# Swapping side chains on a minibinder for an Htaa domain protein

The target is an Htaa domain-containing protein from an unclassified Microbacterium, and the sequence used here may be just one domain of it. The binding site is mostly loops, mixing exposed hydrophobic side chains with acidic ones.

The target sequence: MATSTLIWPIKRSFTTYVERMDDGQIDLTGGAIRQADNFLFPSAGDGRFAGSVTFSGHYGMLFLQITEIEIGASDRGMLLTVEDEDFTGGRRTLLDLQQPVDLFDGRSYPSPQLTTEGSELFFENYPAGSVFDPVRIRNE

The starting binder, a 63-residue design with three helices: KKKKEKKKRKVKLLEKMYERFKKRGGKNPKALKIFKEIIDLVADNDIEFSIGEVIEMIEELLK

Binder helix 1 runs past the target's E120, F123 and E124 and forms salt bridges with its acidic D84–D86 loop. Helix 3 lies against the target's H58, Y59 and M61, and helix 2 also touches M61.

Every structure and outcome here is a computer prediction, with nothing measured in a lab. Each candidate is compared with the parent, the best design up to that point. Swaps are always in the binder.

## I58->N + E59->K

Binder I58 packs on target M61. Binder E59 rests against target H58 and Y59, hydrogen-bonding to the histidine, and sits near the like-charged D23. Is this candidate predicted to lose affinity?

Yes, and it no longer settles into a reliable pose. Replacing a hydrophobic contact with polar asparagine is a plausible cause, but the two swaps cannot be separated. The parent stays.

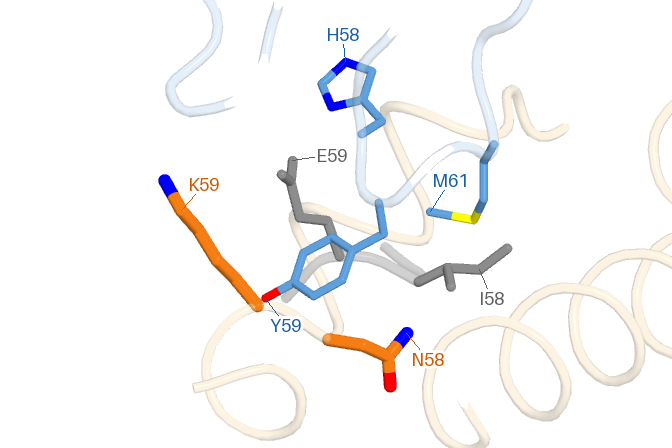
I58->N + E59->K laid onto the parent's pose near H58, Y59 and M61, with old side chains gray, new ones orange and target residues blue. Each close-up shows one of several predicted models, with close polar atoms joined by dashes; the text counts only contacts that most of the models share.

## L13->I

Binder L13 packs against target E120 and E124. Is isoleucine predicted to make a stronger or weaker binder?

Stronger. It touches the same glutamates, so the contacts don't explain the gain, though its earlier branch point may fit them more snugly. This becomes the parent.

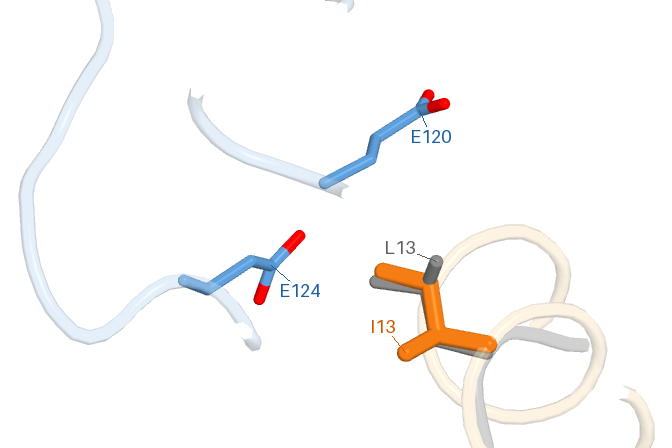
L13->I beside target E120 and E124.

## K10->F

Binder K10 only grazes target E124. True or false: phenylalanine here is expected to outbind the parent.

False, it falls far short. The ring finds no lasting partner, and the interface shifts: helix 1 gains contacts with target F123, while binder I51 loses F123 and I55 loses M61. Trading a positive charge for a bulky ring beside an acidic patch may disturb how the whole binder sits.

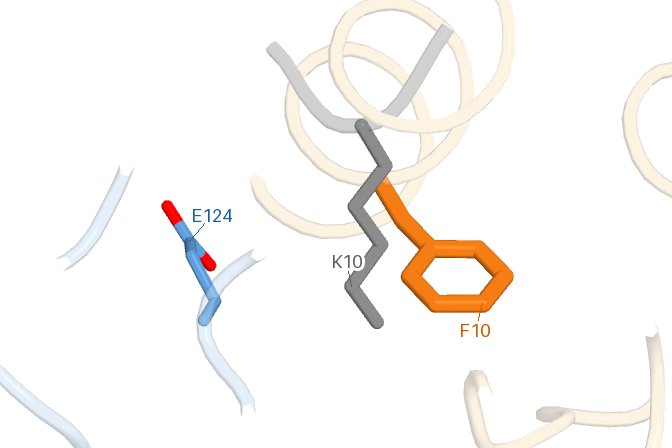
K10->F near target E124.

## I55->F

Binder I55 packs on target H58 and M61. Going by predicted binding, would I regret ordering phenylalanine here?

Probably, since binding gets worse. The ring touches the same residues, which suggests that its extra bulk adds nothing useful in a space isoleucine already fills.

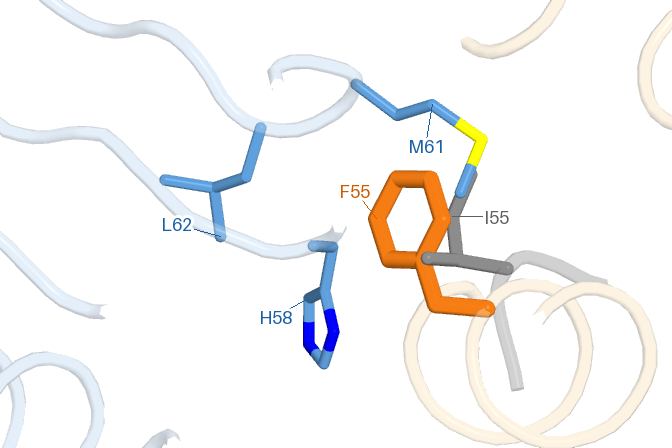
I55->F among target H58, M61 and L62.

## R24->K

Binder R24 lies against target F63. Does lysine cost any predicted affinity?

Yes. It leaves F63 and merely brushes target E85. The charge is unchanged, so the likely loss is arginine's reach and its flat guanidinium group, which suits an aromatic neighbor.

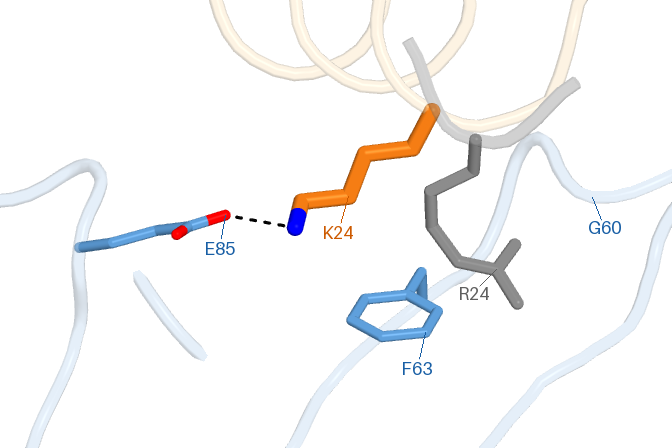
R24->K with target G60, F63 and E85.

## G52->L

Binder G52, in helix 3, has no consistent contact with the target. Is the leucine candidate stronger or weaker in the prediction?

Much stronger. L52 packs on target Y17, F123 and N125, and binder E56 gains a hydrogen bond to Y17. Leucine appears to fill a vacant, partly aromatic space, and it also generally favors a helix more than glycine does. This is the new parent.

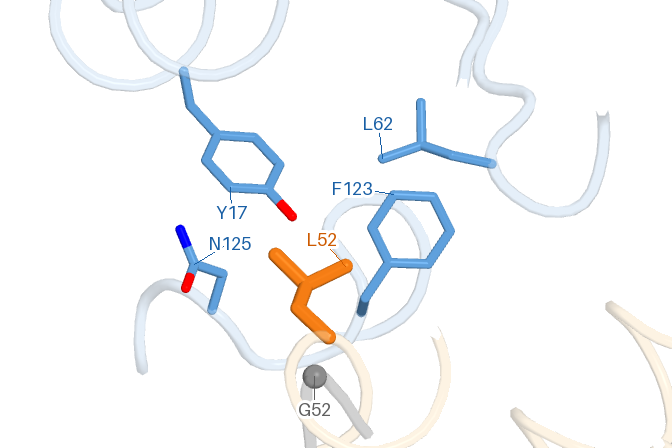
G52->L among target Y17, L62, F123 and N125.

## K16->S + E59->S

Binder K16 barely reaches target D86. Binder E59 still sits against target H58 and Y59, close to D23. True or false: the double serine candidate is predicted to beat the parent.

True. S16 makes no steady contact, while S59 keeps both the packing and the hydrogen bond to H58 without putting a negative charge near D23. The backbone of binder L62 also gains a hydrogen bond to target Y59. Relief of charge repulsion is a reasonable guess, although neither swap is tested alone. Both go into the new parent.

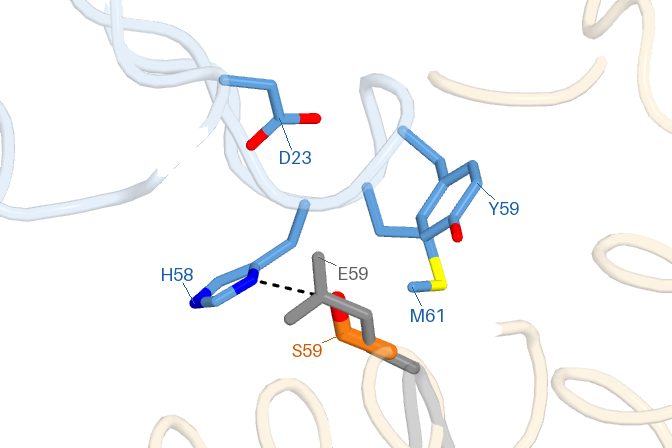
E59->S near target D23, H58, Y59 and M61.

## A31->V

Binder A31, in helix 2, makes no regular target contact. Is valine an order I'd regret, as far as modelled binding goes?

Not really, as binding is about unchanged. V31 reaches target M61, but binder L62 loses its hydrogen bond to Y59. Other side chains already cover M61, so more packing there may add little. The parent stays.

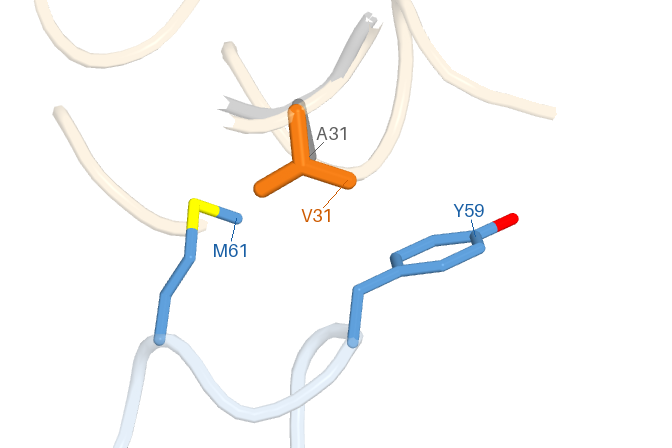
A31->V near target Y59 and M61.

## A31->V + I55->F

In the parent, A31 stays clear of the target and I55 rests on its H58 and M61. Does changing both lower the computed affinity?

Yes. V31 touches target Y59 and M61, and F55 extends to target L62, but binder F21 loses M61 and S59 no longer packs on H58. Given the earlier single swaps, the likelier cause is F55 crowding its neighbors.

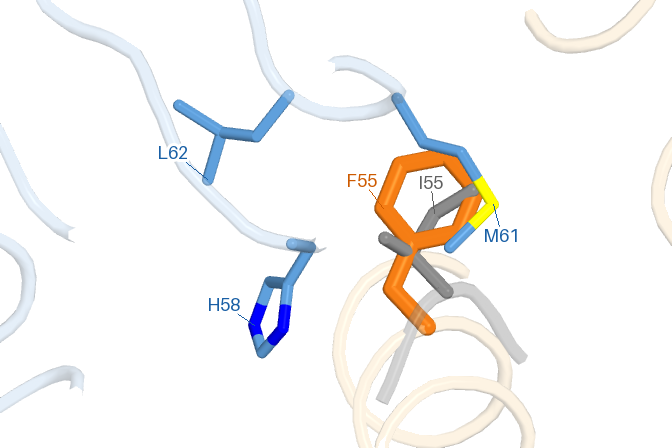
I55->F in the double swap, with target H58, M61 and L62.

## F21->H

Binder F21 covers target G60 and M61. Should we expect histidine to bind more strongly or more weakly?

More weakly. H21 keeps those partners, but a smaller, polar ring is probably a poorer match for glycine and methionine. Binder L62's hydrogen bond to target Y59 also disappears.

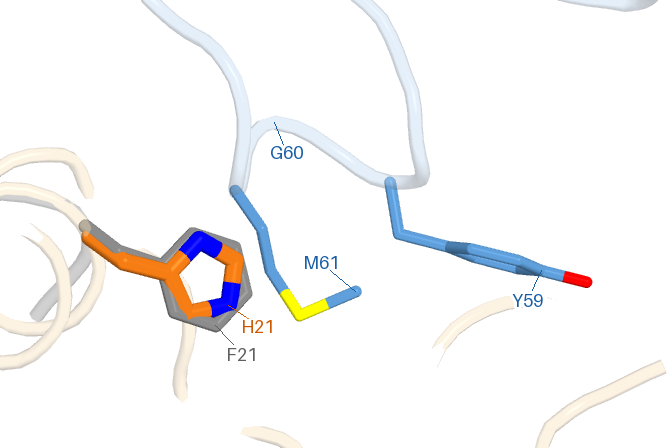
F21->H beside target Y59, G60 and M61.

## R9->L

Binder R9 packs on target E120 and E124 and forms a salt bridge with the latter. True or false: leucine is predicted to outperform it.

False, the two roughly tie. L9 keeps only the packing on E120. The salt bridge seems dispensable, perhaps because water competes for charges at the edge of the site. R9 stays.

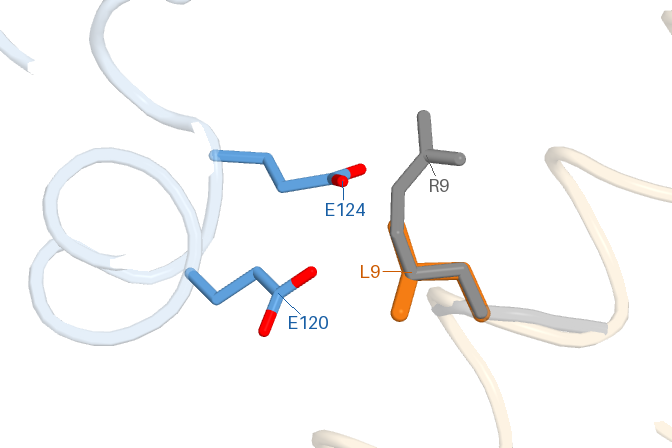
R9->L beside target E120 and E124.

## F21->Y

This candidate adds a hydroxyl to the binder ring that covers target G60 and M61. Would the binding prediction make me regret ordering it?

Probably, because it comes out worse. Y21 keeps the same partners and gains no hydrogen bond to the target, while binder R9 stops packing on E124. Together with the histidine result, this suggests the spot prefers a fully nonpolar ring.

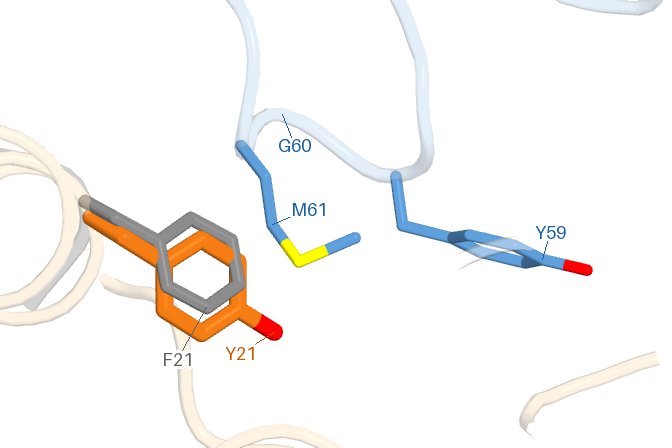
F21->Y beside target Y59, G60 and M61.

## I38->E

Binder I38, in helix 2, has no stable contact with the target. Is glutamate expected to reduce affinity?

No, affinity is about preserved. E38 doesn't engage the target either, which probably explains why so different a side chain is tolerated. The parent is kept.

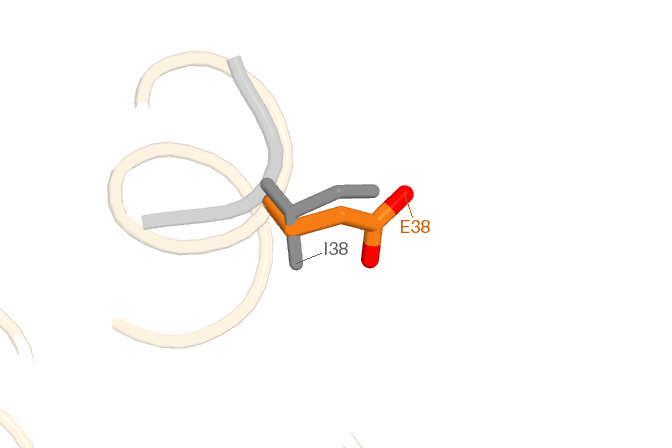
I38->E, with no target residue close enough to draw.

## I55->R

Binder I55 sits against target H58 and M61. Is the arginine candidate modelled as stronger or weaker?

Far weaker. R55 hydrogen-bonds to target Y17 and H58 and packs on H58, M61 and L62. However, binder L52 loses F123 and S59 loses its hydrogen bond to H58. The long, charged side chain seems to disrupt its neighbors, and burying a charge may cost more than the new bonds repay.

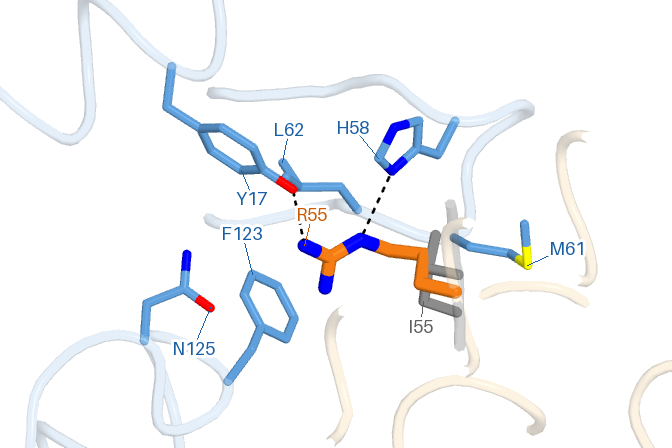
I55->R among target Y17, H58, M61, L62, F123 and N125.

## K23->R

Binder K23 forms salt bridges with target E85 and D86. True or false: arginine would improve predicted binding.

False, it's a tie. R23 makes the same salt bridges, so either positive side chain appears to serve. K23 is retained.

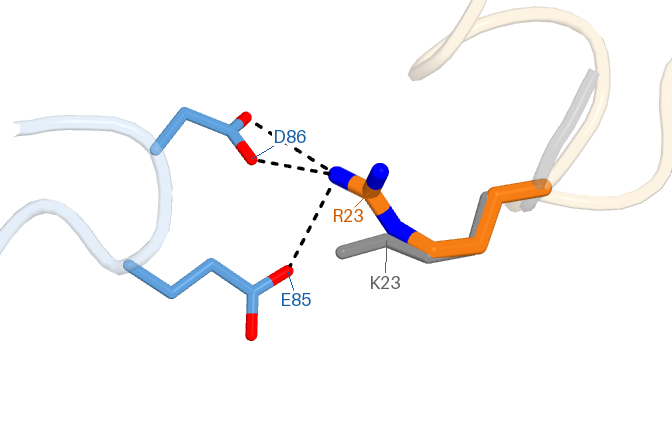
K23->R facing target E85 and D86.

## K6->E

Binder K6, early in helix 1, has no persistent target contact. Would I regret paying for this charge reversal, judging by computed binding?

Not really, since binding stays about level. E6 is also out of contact, presumably too far from the target's acids to matter. The parent stays.

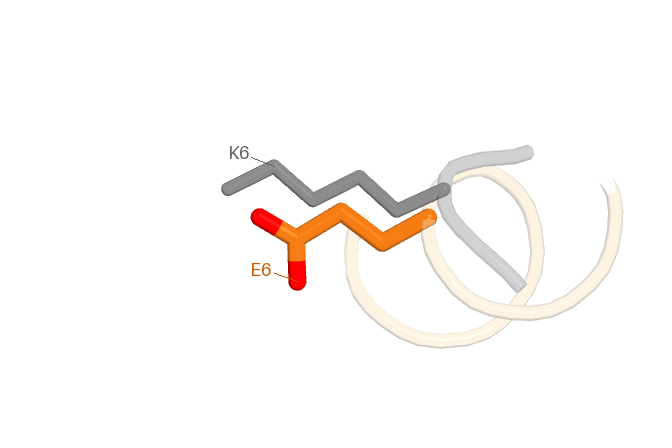
K6->E, with no target residue in drawing range.

## I34->L + I55->F

Binder I34 makes no steady target contact, while I55 packs on target H58 and M61. Does this pair give up predicted affinity?

Yes. L34 stays off the target, F55 reaches target L62, and binder S59 loses its packing on H58. I34->L is never tested alone, but the result matches the other F55 candidates and again suggests crowding.

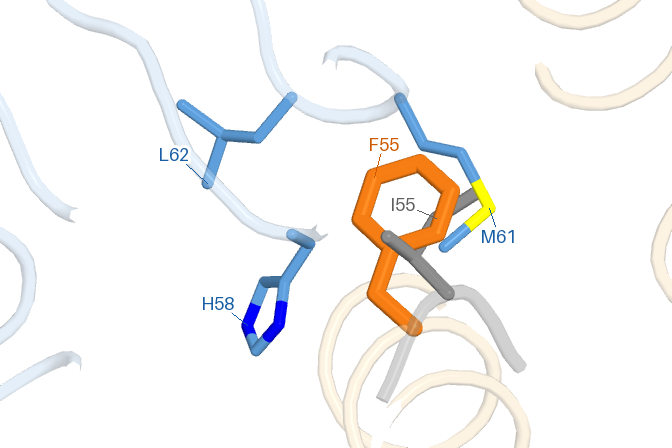
I55->F in this pairing, with target H58, M61 and L62.

## E37->Q

Binder E37, in helix 2, doesn't hold any contact with the target. Is glutamine predicted to be stronger or weaker?

Neither, it's about on par, and the parent stays. Q37 finds no partner. Binder L62's hydrogen bond to target Y59 vanishes again, but it does so in both ties and losses, making it a poor guide.

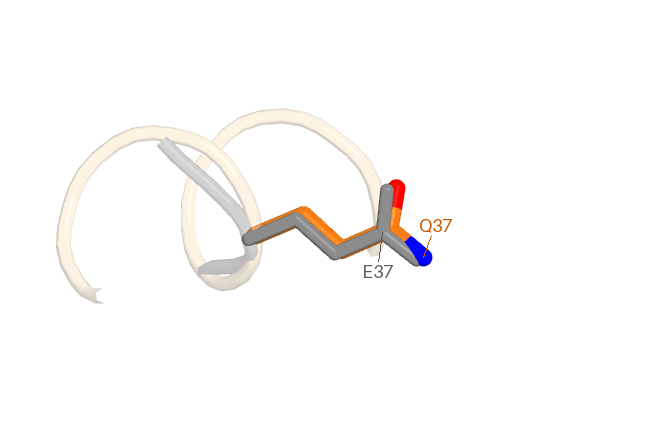
E37->Q, with no target residue near enough to show.

## The resulting design

The best design carries L13->I + K16->S + G52->L + E59->S. It is predicted to bind far better than the start, with a confidently modelled interface.

Its sequence: KKKKEKKKRKVKILESMYERFKKRGGKNPKALKIFKEIIDLVADNDIEFSILEVIEMISELLK

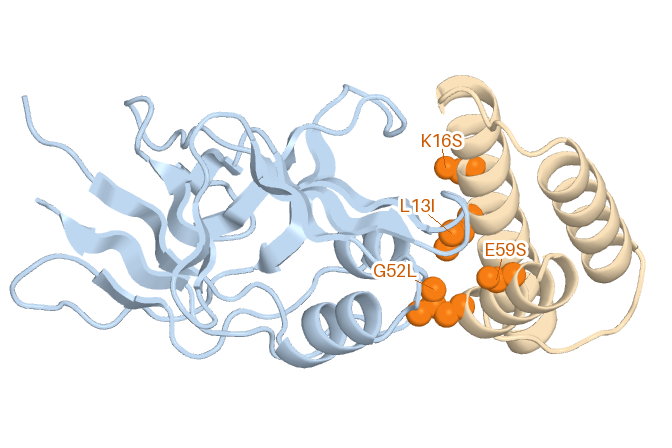
The final complex, with the target pale blue, the binder pale orange and the side chains that differ from the start as orange spheres.

## What this target wants from a binder

The predictions favor well-fitted hydrophobic side chains at the center. Binder L52, the largest gain of any step, packs on target Y17, F123 and N125, with M17 and I51 also touching F123. Binder F21, F35, I55 and I58 surround target M61. Among the residues tried, position 21 does best with phenylalanine and position 55 with isoleucine. Position 13 prefers isoleucine to leucine against target E120 and E124.

Around that center, the modelled interface pairs binder R20 and position 23, either lysine or arginine, with the target's D84–D86 loop. Position 24 favors arginine against target F63. At position 59, a small, neutral serine keeps the hydrogen bond to target H58, though its apparent benefit comes paired with K16->S. The single swaps at positions 6, 9, 31, 37 and 38 make little difference.

The predictions argue against polar rings at 21, bulky or charged side chains at 55, lysine at 24, phenylalanine at 10, and the I58->N + E59->K pair. New contacts seem to help most when they fill empty space and leave the neighboring ones intact.